# Side-chain changes in a nanobody directed at a halobacterial ester cyclase

Target, an ester cyclase from Halobacteria (possibly a single domain): MATEFEVTNKEVTQRIWDLIEDNDLDGLDEVLAEDVALRLPGQPEIRGIDGYKEYIRTYREAFPDTEIEVHDMFSDDDVVVTHFTWRATHEGEIEGIEATGNVVESPGMTLNRFENGKAVEDFNYWDNLDFFQQLGVMEPPTD

Starting nanobody, numbered sequentially along the chain: DVQLVESGGGLVQPGGSLRLSCAASESIESIKIMAWYRQGPGEQRELVAVIQENDGGDYADSVKGRFTISRDNAKNMVYLLMSNLRPEDTAVYYCNRIAPNPWGQGTQVTVSS

A model of the two together, with the target as the first chain:
């Protein structure tokens, strides 16, 4: 008789957050579908795990001290919703913005949808203007 | 550095509309994020709208539903369509990239009863 433990969607969701915080892109292969859809405020949807990893790589290079605090996590059927706060120091170029050295603290919400134990959707919601404001767009040099 | 020239400002009554334009001195196709800022009398310059790729924008709460940012990379232009204008929208409006870059002269918008 073989009984398999089923990893819950909440557990997989927490692992996604941990992998991102650890900057472990290879580990994402076990928790994301190949055709995962990533939605971010103010940007076109990114399709596929390679694009997902490139997004994470780019942000972790610009924010090497990224910390993710999960406050709440709720699941129903094939969906998990996470309430989190992302904190990091802006230490590299991101979105054409040179490092400012500012600390950014952004609360947000993420909806993950699952199929066969892997996330097929990763839909993100945060105050994008506040994020850019916190990056501290610098006054240009007055030459 | 990208030189930016704002235009389209003026005097308008409350509830009116204006379309601001921003002409860039060189291609903006590679500039991922363009923005509009404003500076009211005695105030600090504040960010009011951003546009990344041409997929819509993000807005300050004070202007959501009334302002629309857009960009035309082929023409090196950024626009701000302002509708249902209020006296508190009175400011000098500037466009710029989200990165260190010289400011233009701005364009004055005055909403006066």
């Amino acid at each position: 008789m073989a009984t398999e433990f089923e990893v819950t969607n909440k557990e997989v969701t927490q692992r996604i957050w941990d992998l991102i915080e650890d900057n472990d892109l290879d580990g994402l292969d076990e928790v994301l579908a190949e055709d995962v859809a990533l939605r971010l405020p103010g940007q076109p949807e990114i399709r596929g795990i390679d694009g997902y990893k490139e997004y994470i790589r780019t942000y972790r290079e610009a924010f090497p001290d990224t910390e993710i605090e999960v406050h709440d996590m709720f699941s129903d059927d094939d969906v998990v919703v996470t309430h989190f706060t992302w904190r990091a120091t802006h230490e590299g170029e991101i979105e054409g913005i040179e490092a400012t050295g500012n600390v950014v603290e952004s609360p947000g919400m993420t909806l993950n949808r699952f199929e066969n134990g892997k996330a097929v959707e990763d839909f993100n919601y945060w105050d994008n203007l506040d994020f850019f404001q916190q990056l501290g767009v610098m006054e240009p040099p007055t030459d | 550095d990208v030189q930016l020239v704002e235009s389209g400002g003026g005097l308008v009554q409350p509830g009116g509309s204006l379309r601001l334009s921003c002409a860039a001195s060189e291609s903006i196709e590679s500039i991922k994020i363009m923005a509009w800022y404003r500076q009211g009398p005695g105030e600090q310059r504040e960010l009011v709208a951003v546009i990344q790729e041409n997929d819509g924008g993000d807005y300050a709460d004070s202007v959501k539903g009334r302002f629309t940012i857009s960009r035309d990379n082929a023409k090196n232009m950024v626009y701000l369509l302002m509708s249902n204008l209020r006296p508190e929208d009175t400011a000098v409006y500037y466009c710029n990239r989200i990165a260190p870059n010289p400011w233009g002269q701005g364009t004055q918008v005055t909403v006066s009863s």

All structures were computed rather than measured, so every effect on binding is a prediction.

## 1. Glu53Arg

With Glu53Arg in CDR2, the candidate was expected to be a much weaker binder than the starting design, which remained the reference. Glu53 had no steady target contact, and the variant could not be placed reliably. The contacts did not explain this response to charge reversal.

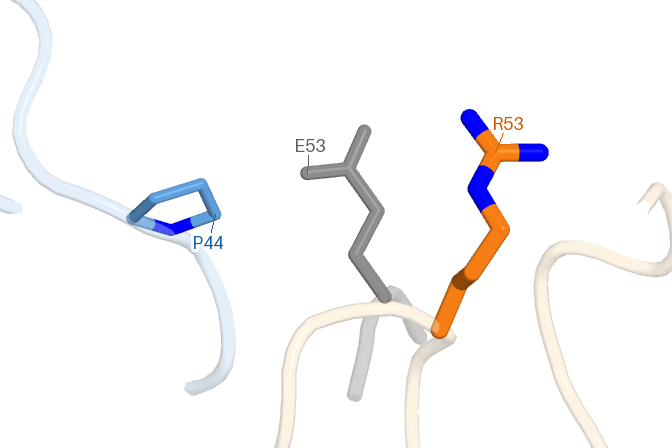
Glu53Arg near target Pro44, with the old side chain gray, the new one orange and target residues blue. Here and below, any dashes link polar atoms that lie close in one sampled model; a bond that most other predictions lack is treated as absent in the text.

## 2. Pro102Tyr

Pro102Tyr in CDR3 was expected to give a weaker binder and was discarded. Pro102 made no lasting target contact, yet the binding mode became uncertain. Proline restricts the backbone, so its removal may have loosened the loop.

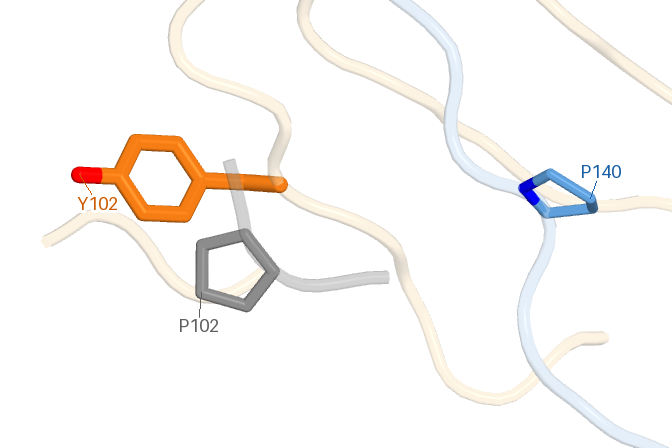
Pro102Tyr beside target Pro140.

## 3. Ile31Leu

Ile31Leu in CDR1 yielded a predicted stronger binder, which became the reference. Ile31 had no steady contact, and leucine only grazed target Glu95 and Gly96. Elsewhere, nanobody Gln52 gained a hydrogen bond to target Asn128, Arg97 gained one to the target's Gly96 backbone, and Asp58 met target Leu129. The benefit was therefore probably indirect.

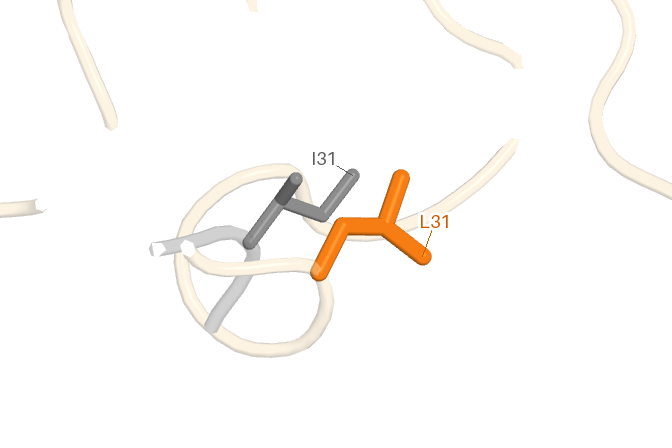
Ile31Leu, with no target residue close enough to draw.

## 4. Ile33Thr and Asp58Trp

Combining Ile33Thr (CDR1) with Asp58Trp (CDR2) was expected to produce a much weaker binder, and the pair was dropped. Ile33 had rested against target Glu95, Ile97 and Phe132, while Asp58 hydrogen-bonded to Asn128 and touched Leu129. No dependable complex emerged. Tryptophan may have crowded its site, although neither change was tested alone.

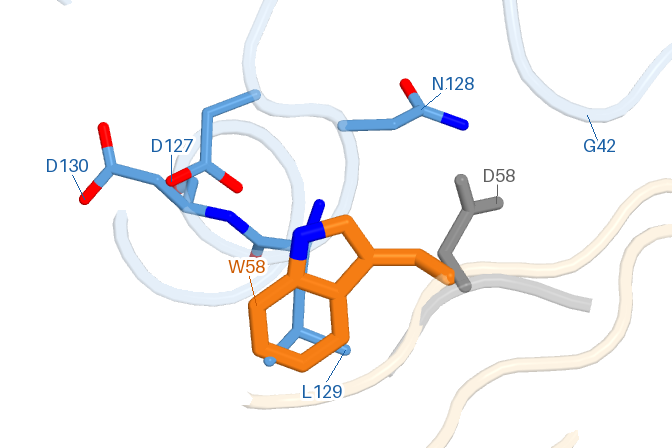
Asp58Trp laid onto the reference pose, near target Asp127, Asn128 and Leu129.

## 5. Asn54Leu

The Asn54Leu candidate, altered in CDR2, was expected to bind about as well as the reference, which was kept. Asparagine had no steady contact, whereas Leu54 lay against target Gly42, Gln43 and Pro44 and formed a backbone-to-backbone hydrogen bond with Gly42. Nanobody Gln52 traded its bond to Asn128 for one to the Pro41 backbone, and Lys32 lost its packing against target Glu95. Gains and losses apparently balanced.

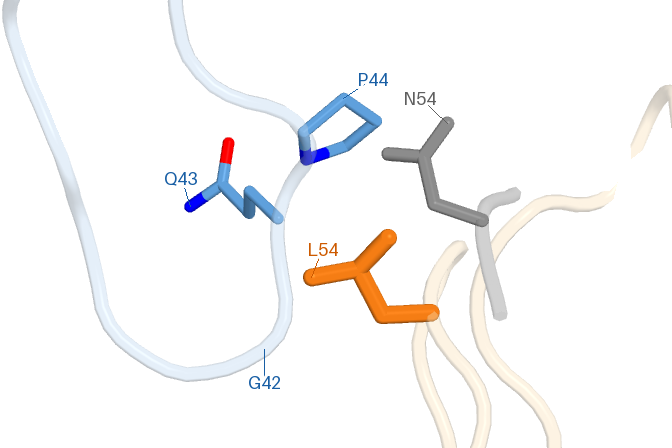
Asn54Leu beside target Gly42, Gln43 and Pro44.

## 6. Gln52Glu

A much weaker binder was expected from Gln52Glu in CDR2, so it was rejected. Gln52 had hydrogen-bonded to target Asn128 and leaned on Phe132, and the variant found no reliable placement. Glutamate is similar in shape, which suggested that a negative charge was poorly tolerated beside that aromatic ring and the target's acidic Glu95.

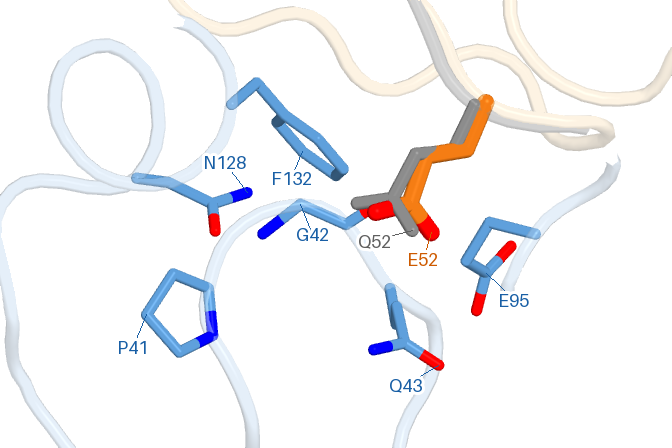
Gln52Glu laid onto the reference pose, among target Glu95, Asn128 and Phe132.

## 7. Ile33Ser and Tyr59Arg

The candidate carrying Ile33Ser and Tyr59Arg (CDR2) was expected to be a much weaker binder and was set aside. Ile33 had contacted target Glu95, Ile97 and Phe132, whereas nanobody Tyr59 only brushed Leu129. The variant's position was unresolved. Serine may have covered too little nonpolar surface, but the arginine could also have been responsible.

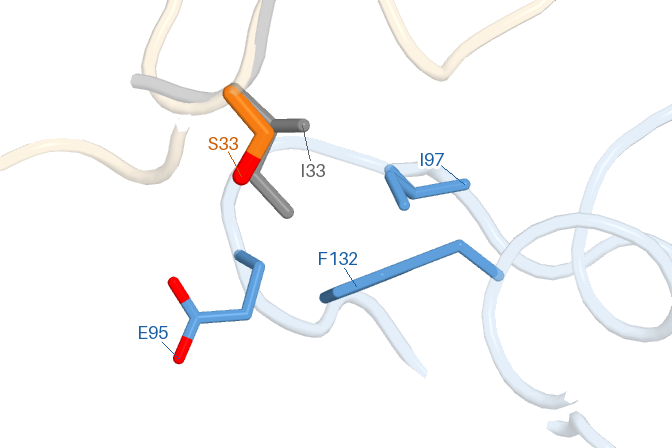
Ile33Ser laid onto the reference pose, facing target Glu95, Ile97 and Phe132.

## 8. Asp58Tyr and Ile98Tyr

Asp58Tyr together with Ile98Tyr (CDR3) also gave a predicted much weaker binder, leaving the reference unchanged. Asp58 had engaged target Asn128 and Leu129, and Ile98 had nestled against target Ile97 and Phe132. No convincing arrangement formed with the two tyrosines, either of which may have been too bulky.

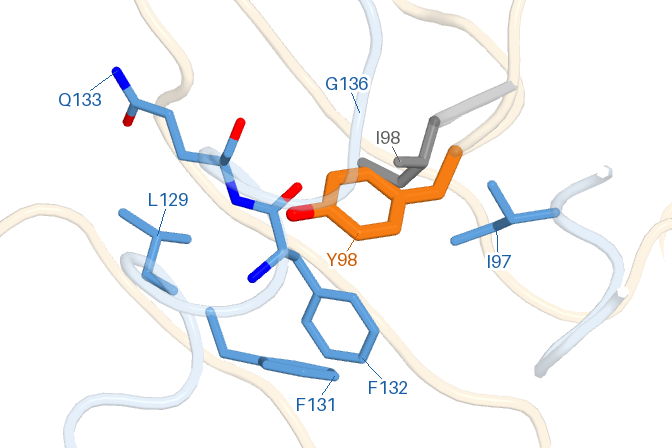
Ile98Tyr laid onto the reference pose, near target Ile97 and Phe132.

## 9. Ile33Thr and Gln52Met

Pairing Ile33Thr with Gln52Met was expected to make a stronger binder, and both changes entered the reference. Thr33 kept isoleucine's contacts with target Ile97 and Phe132 and added a hydrogen bond to the Glu95 backbone. Met52 gave up glutamine's bond to target Asn128 but spanned Gln43, Glu95 and Phe132, as suits a flexible nonpolar chain.

Nanobody Gly57 gained a backbone bond with target Gly42, and Lys32 reached Gly96. Nanobody Leu47 lost contact with Phe132, while Asp58 lost its earlier Asn128 bond and Leu129 contact and approached target Asp127. Neither change could be credited alone, but the result pointed to tryptophan as the likelier problem in candidate 4.

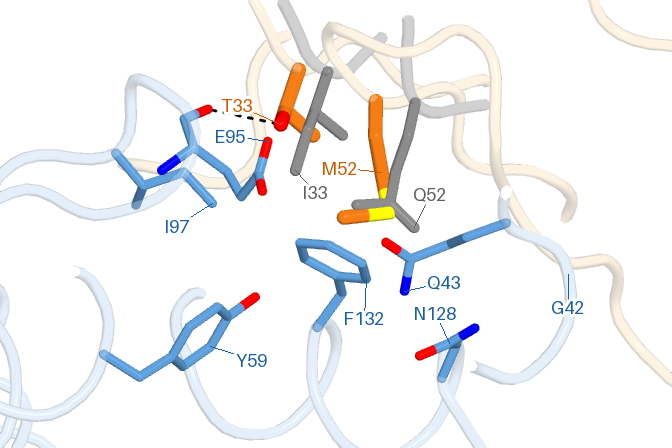
Gln52Met and Ile33Thr among target Gln43, Glu95, Ile97 and Phe132.

## 10. Asp58Ser

Asp58Ser was expected to give a stronger binder and was carried forward. Asp58 had bonded to the target's Asn128 backbone but sat close to the like-charged Asp127. Ser58 hydrogen-bonded to Asn128 and contacted both it and Leu129, although nanobody Ile98 lost touch with target Leu135. A small neutral side chain plausibly relieved repulsion without the bulk of the aromatics tried earlier.

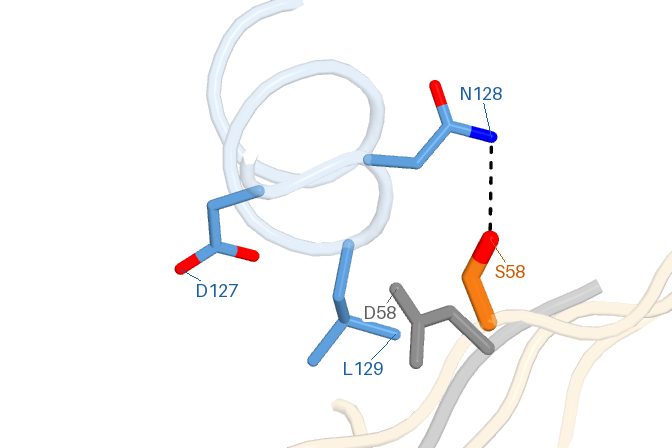
Asp58Ser beside target Asp127, Asn128 and Leu129.

## 11. Asn54Phe

With Asn54Phe, a much weaker binder was expected, and the reference stood. Asn54 by now hydrogen-bonded to target Gln43 and touched Pro44. Phe54 contacted both and made a backbone bond with Gly42, but the nanobody shifted. Its Met52 and Asp55 gained contacts, while Lys32 lost its packing against target Glu95 and Gly96, and Thr33 lost its bond to Glu95. As with leucine, gains near Gly42 seemed to come at the expense of CDR1, here more severely.

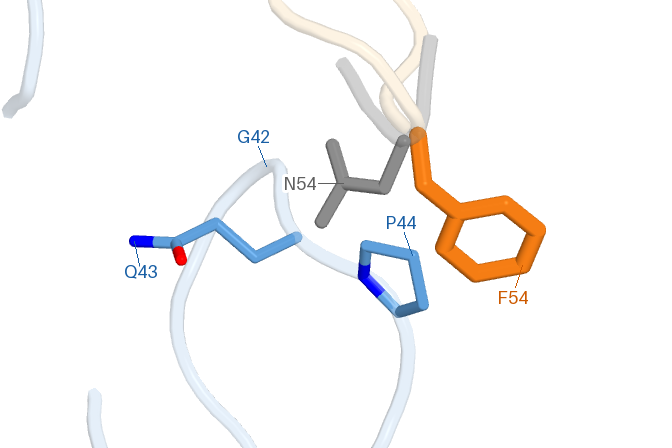
Asn54Phe near target Gly42, Gln43 and Pro44, with the old binder laid onto the new pose.

## 12. Gly56Thr

Gly56Thr in CDR2 was expected to be a much weaker binder and was not retained. Glycine had only skimmed target Gly42, Gln43 and Pro44. Threonine pressed against the first two and bonded to the Gly42 backbone, but nanobody Asn54 lost its Pro44 contact and Ser58 its bond to target Asn128. The loop may have depended on glycine's small size or backbone freedom.

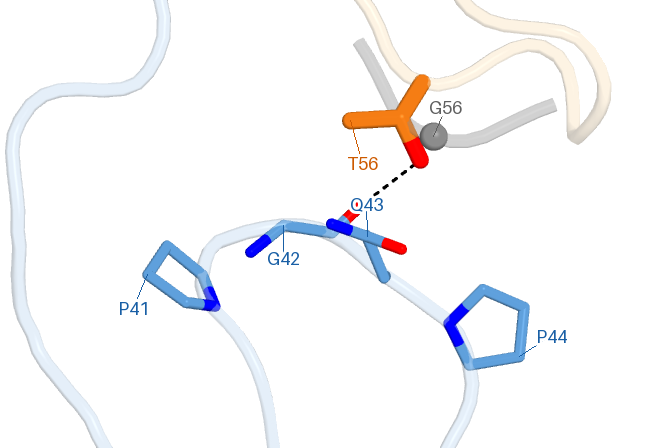
Gly56Thr beside target Pro41, Gly42, Gln43 and Pro44.

## 13. Asp55Gly

Predicted binding was essentially unchanged by Asp55Gly in CDR2, and aspartate was kept. Neither residue contacted the target steadily, and nanobody Met52 gained a contact with target Gly42 to no evident benefit.

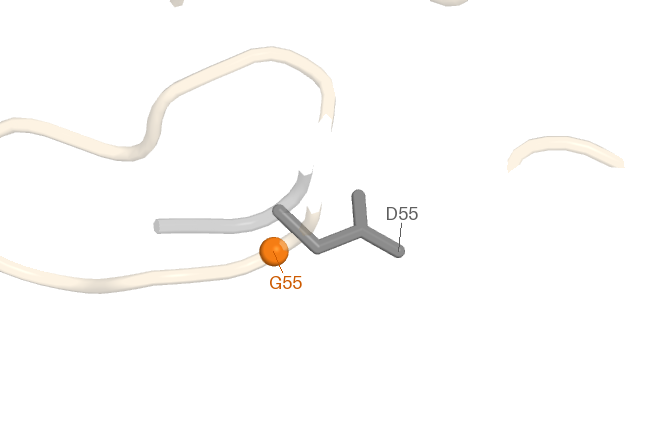
Asp55Gly, with no target residue near enough to show.

## 14. Glu53Arg

Made in the current reference, Glu53Arg was expected to give an equivalent binder and was not adopted. Arginine preserved the hydrogen bond from this residue's backbone to target Glu95 and removed a like-charge pairing, but formed no salt bridge. The contrast with candidate 1 suggested that the effect depended on the surrounding sequence.

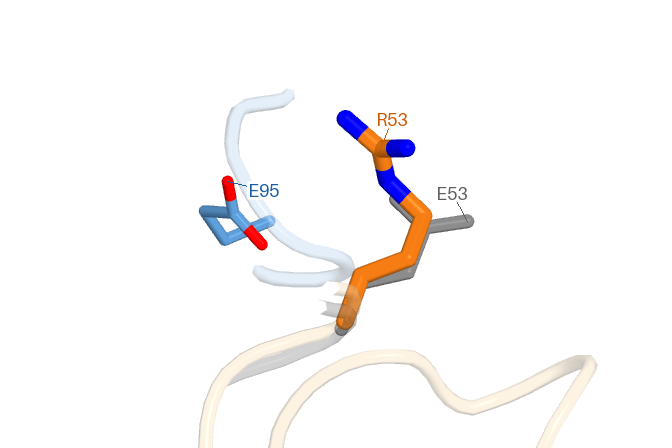
Glu53Arg beside target Glu95.

## 15. Glu53Arg and Gly56Thr

Glu53Arg combined with Gly56Thr was expected to yield a much weaker binder, and both were discarded. Arg53 replaced the backbone bond to target Glu95 with a salt bridge and bonded to Gly42 and Gln43, while Thr56 scarcely reached Gly42. The nanobody shifted, gaining contacts through Met52 and Asn54 but losing the same CDR1 interactions as in candidate 11. Judging from the single changes, threonine was the likelier cause.

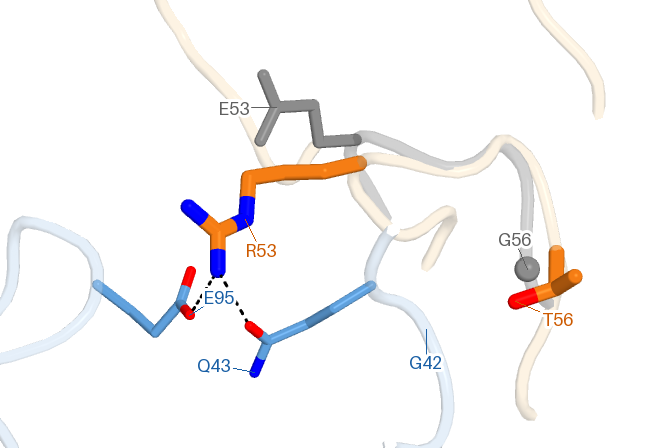
Glu53Arg and Gly56Thr near target Gly42, Gln43 and Glu95, with the old binder laid onto the new pose.

## Final design and target preferences

Candidate 10, carrying Ile31Leu, Ile33Thr, Gln52Met and Asp58Ser, was the best overall. It had a confidently modeled interface and was expected to be a much stronger binder than the starting design.

Final sequence: DVQLVESGGGLVQPGGSLRLSCAASESIESLKTMAWYRQGPGEQRELVAVIMENDGGSYADSVKGRFTISRDNAKNMVYLLMSNLRPEDTAVYYCNRIAPNPWGQGTQVTVSS

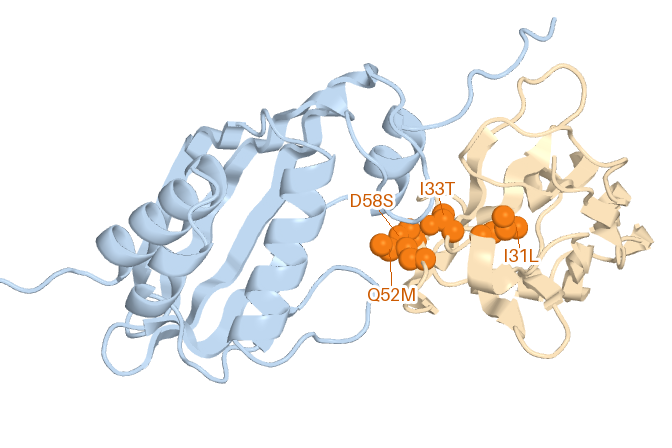
The final complex, with the target pale blue, the nanobody pale orange and the changed side chains as orange spheres.

The predictions favored nonpolar coverage of target Leu129, Phe132 and Ile97, shared among nanobody Leu47, Val50, Met52 and Ile98. Around the target's Glu95 and Gly96, they favored packing by Lys32 and backbone-directed hydrogen bonds from Thr33 and Arg97, with leucine at nearby position 31. Thr33 and Met52 were supported only as a pair. Nanobody position 58 suited a small, neutral hydrogen-bonding residue facing Asn128, while Asn54, Gly56 and Gly57 accommodated the target's Gly42–Pro44 loop.

The predictions argued against negative charge at nanobody positions 52 and 58, phenylalanine at 54, threonine at 56 and tyrosine at 102. Aromatics at 58 and 98 and serine at 33 were also suspect, though tested only in combinations. Extra contacts near target Gly42 were not favored when they cost the hold on Glu95 or Asn128.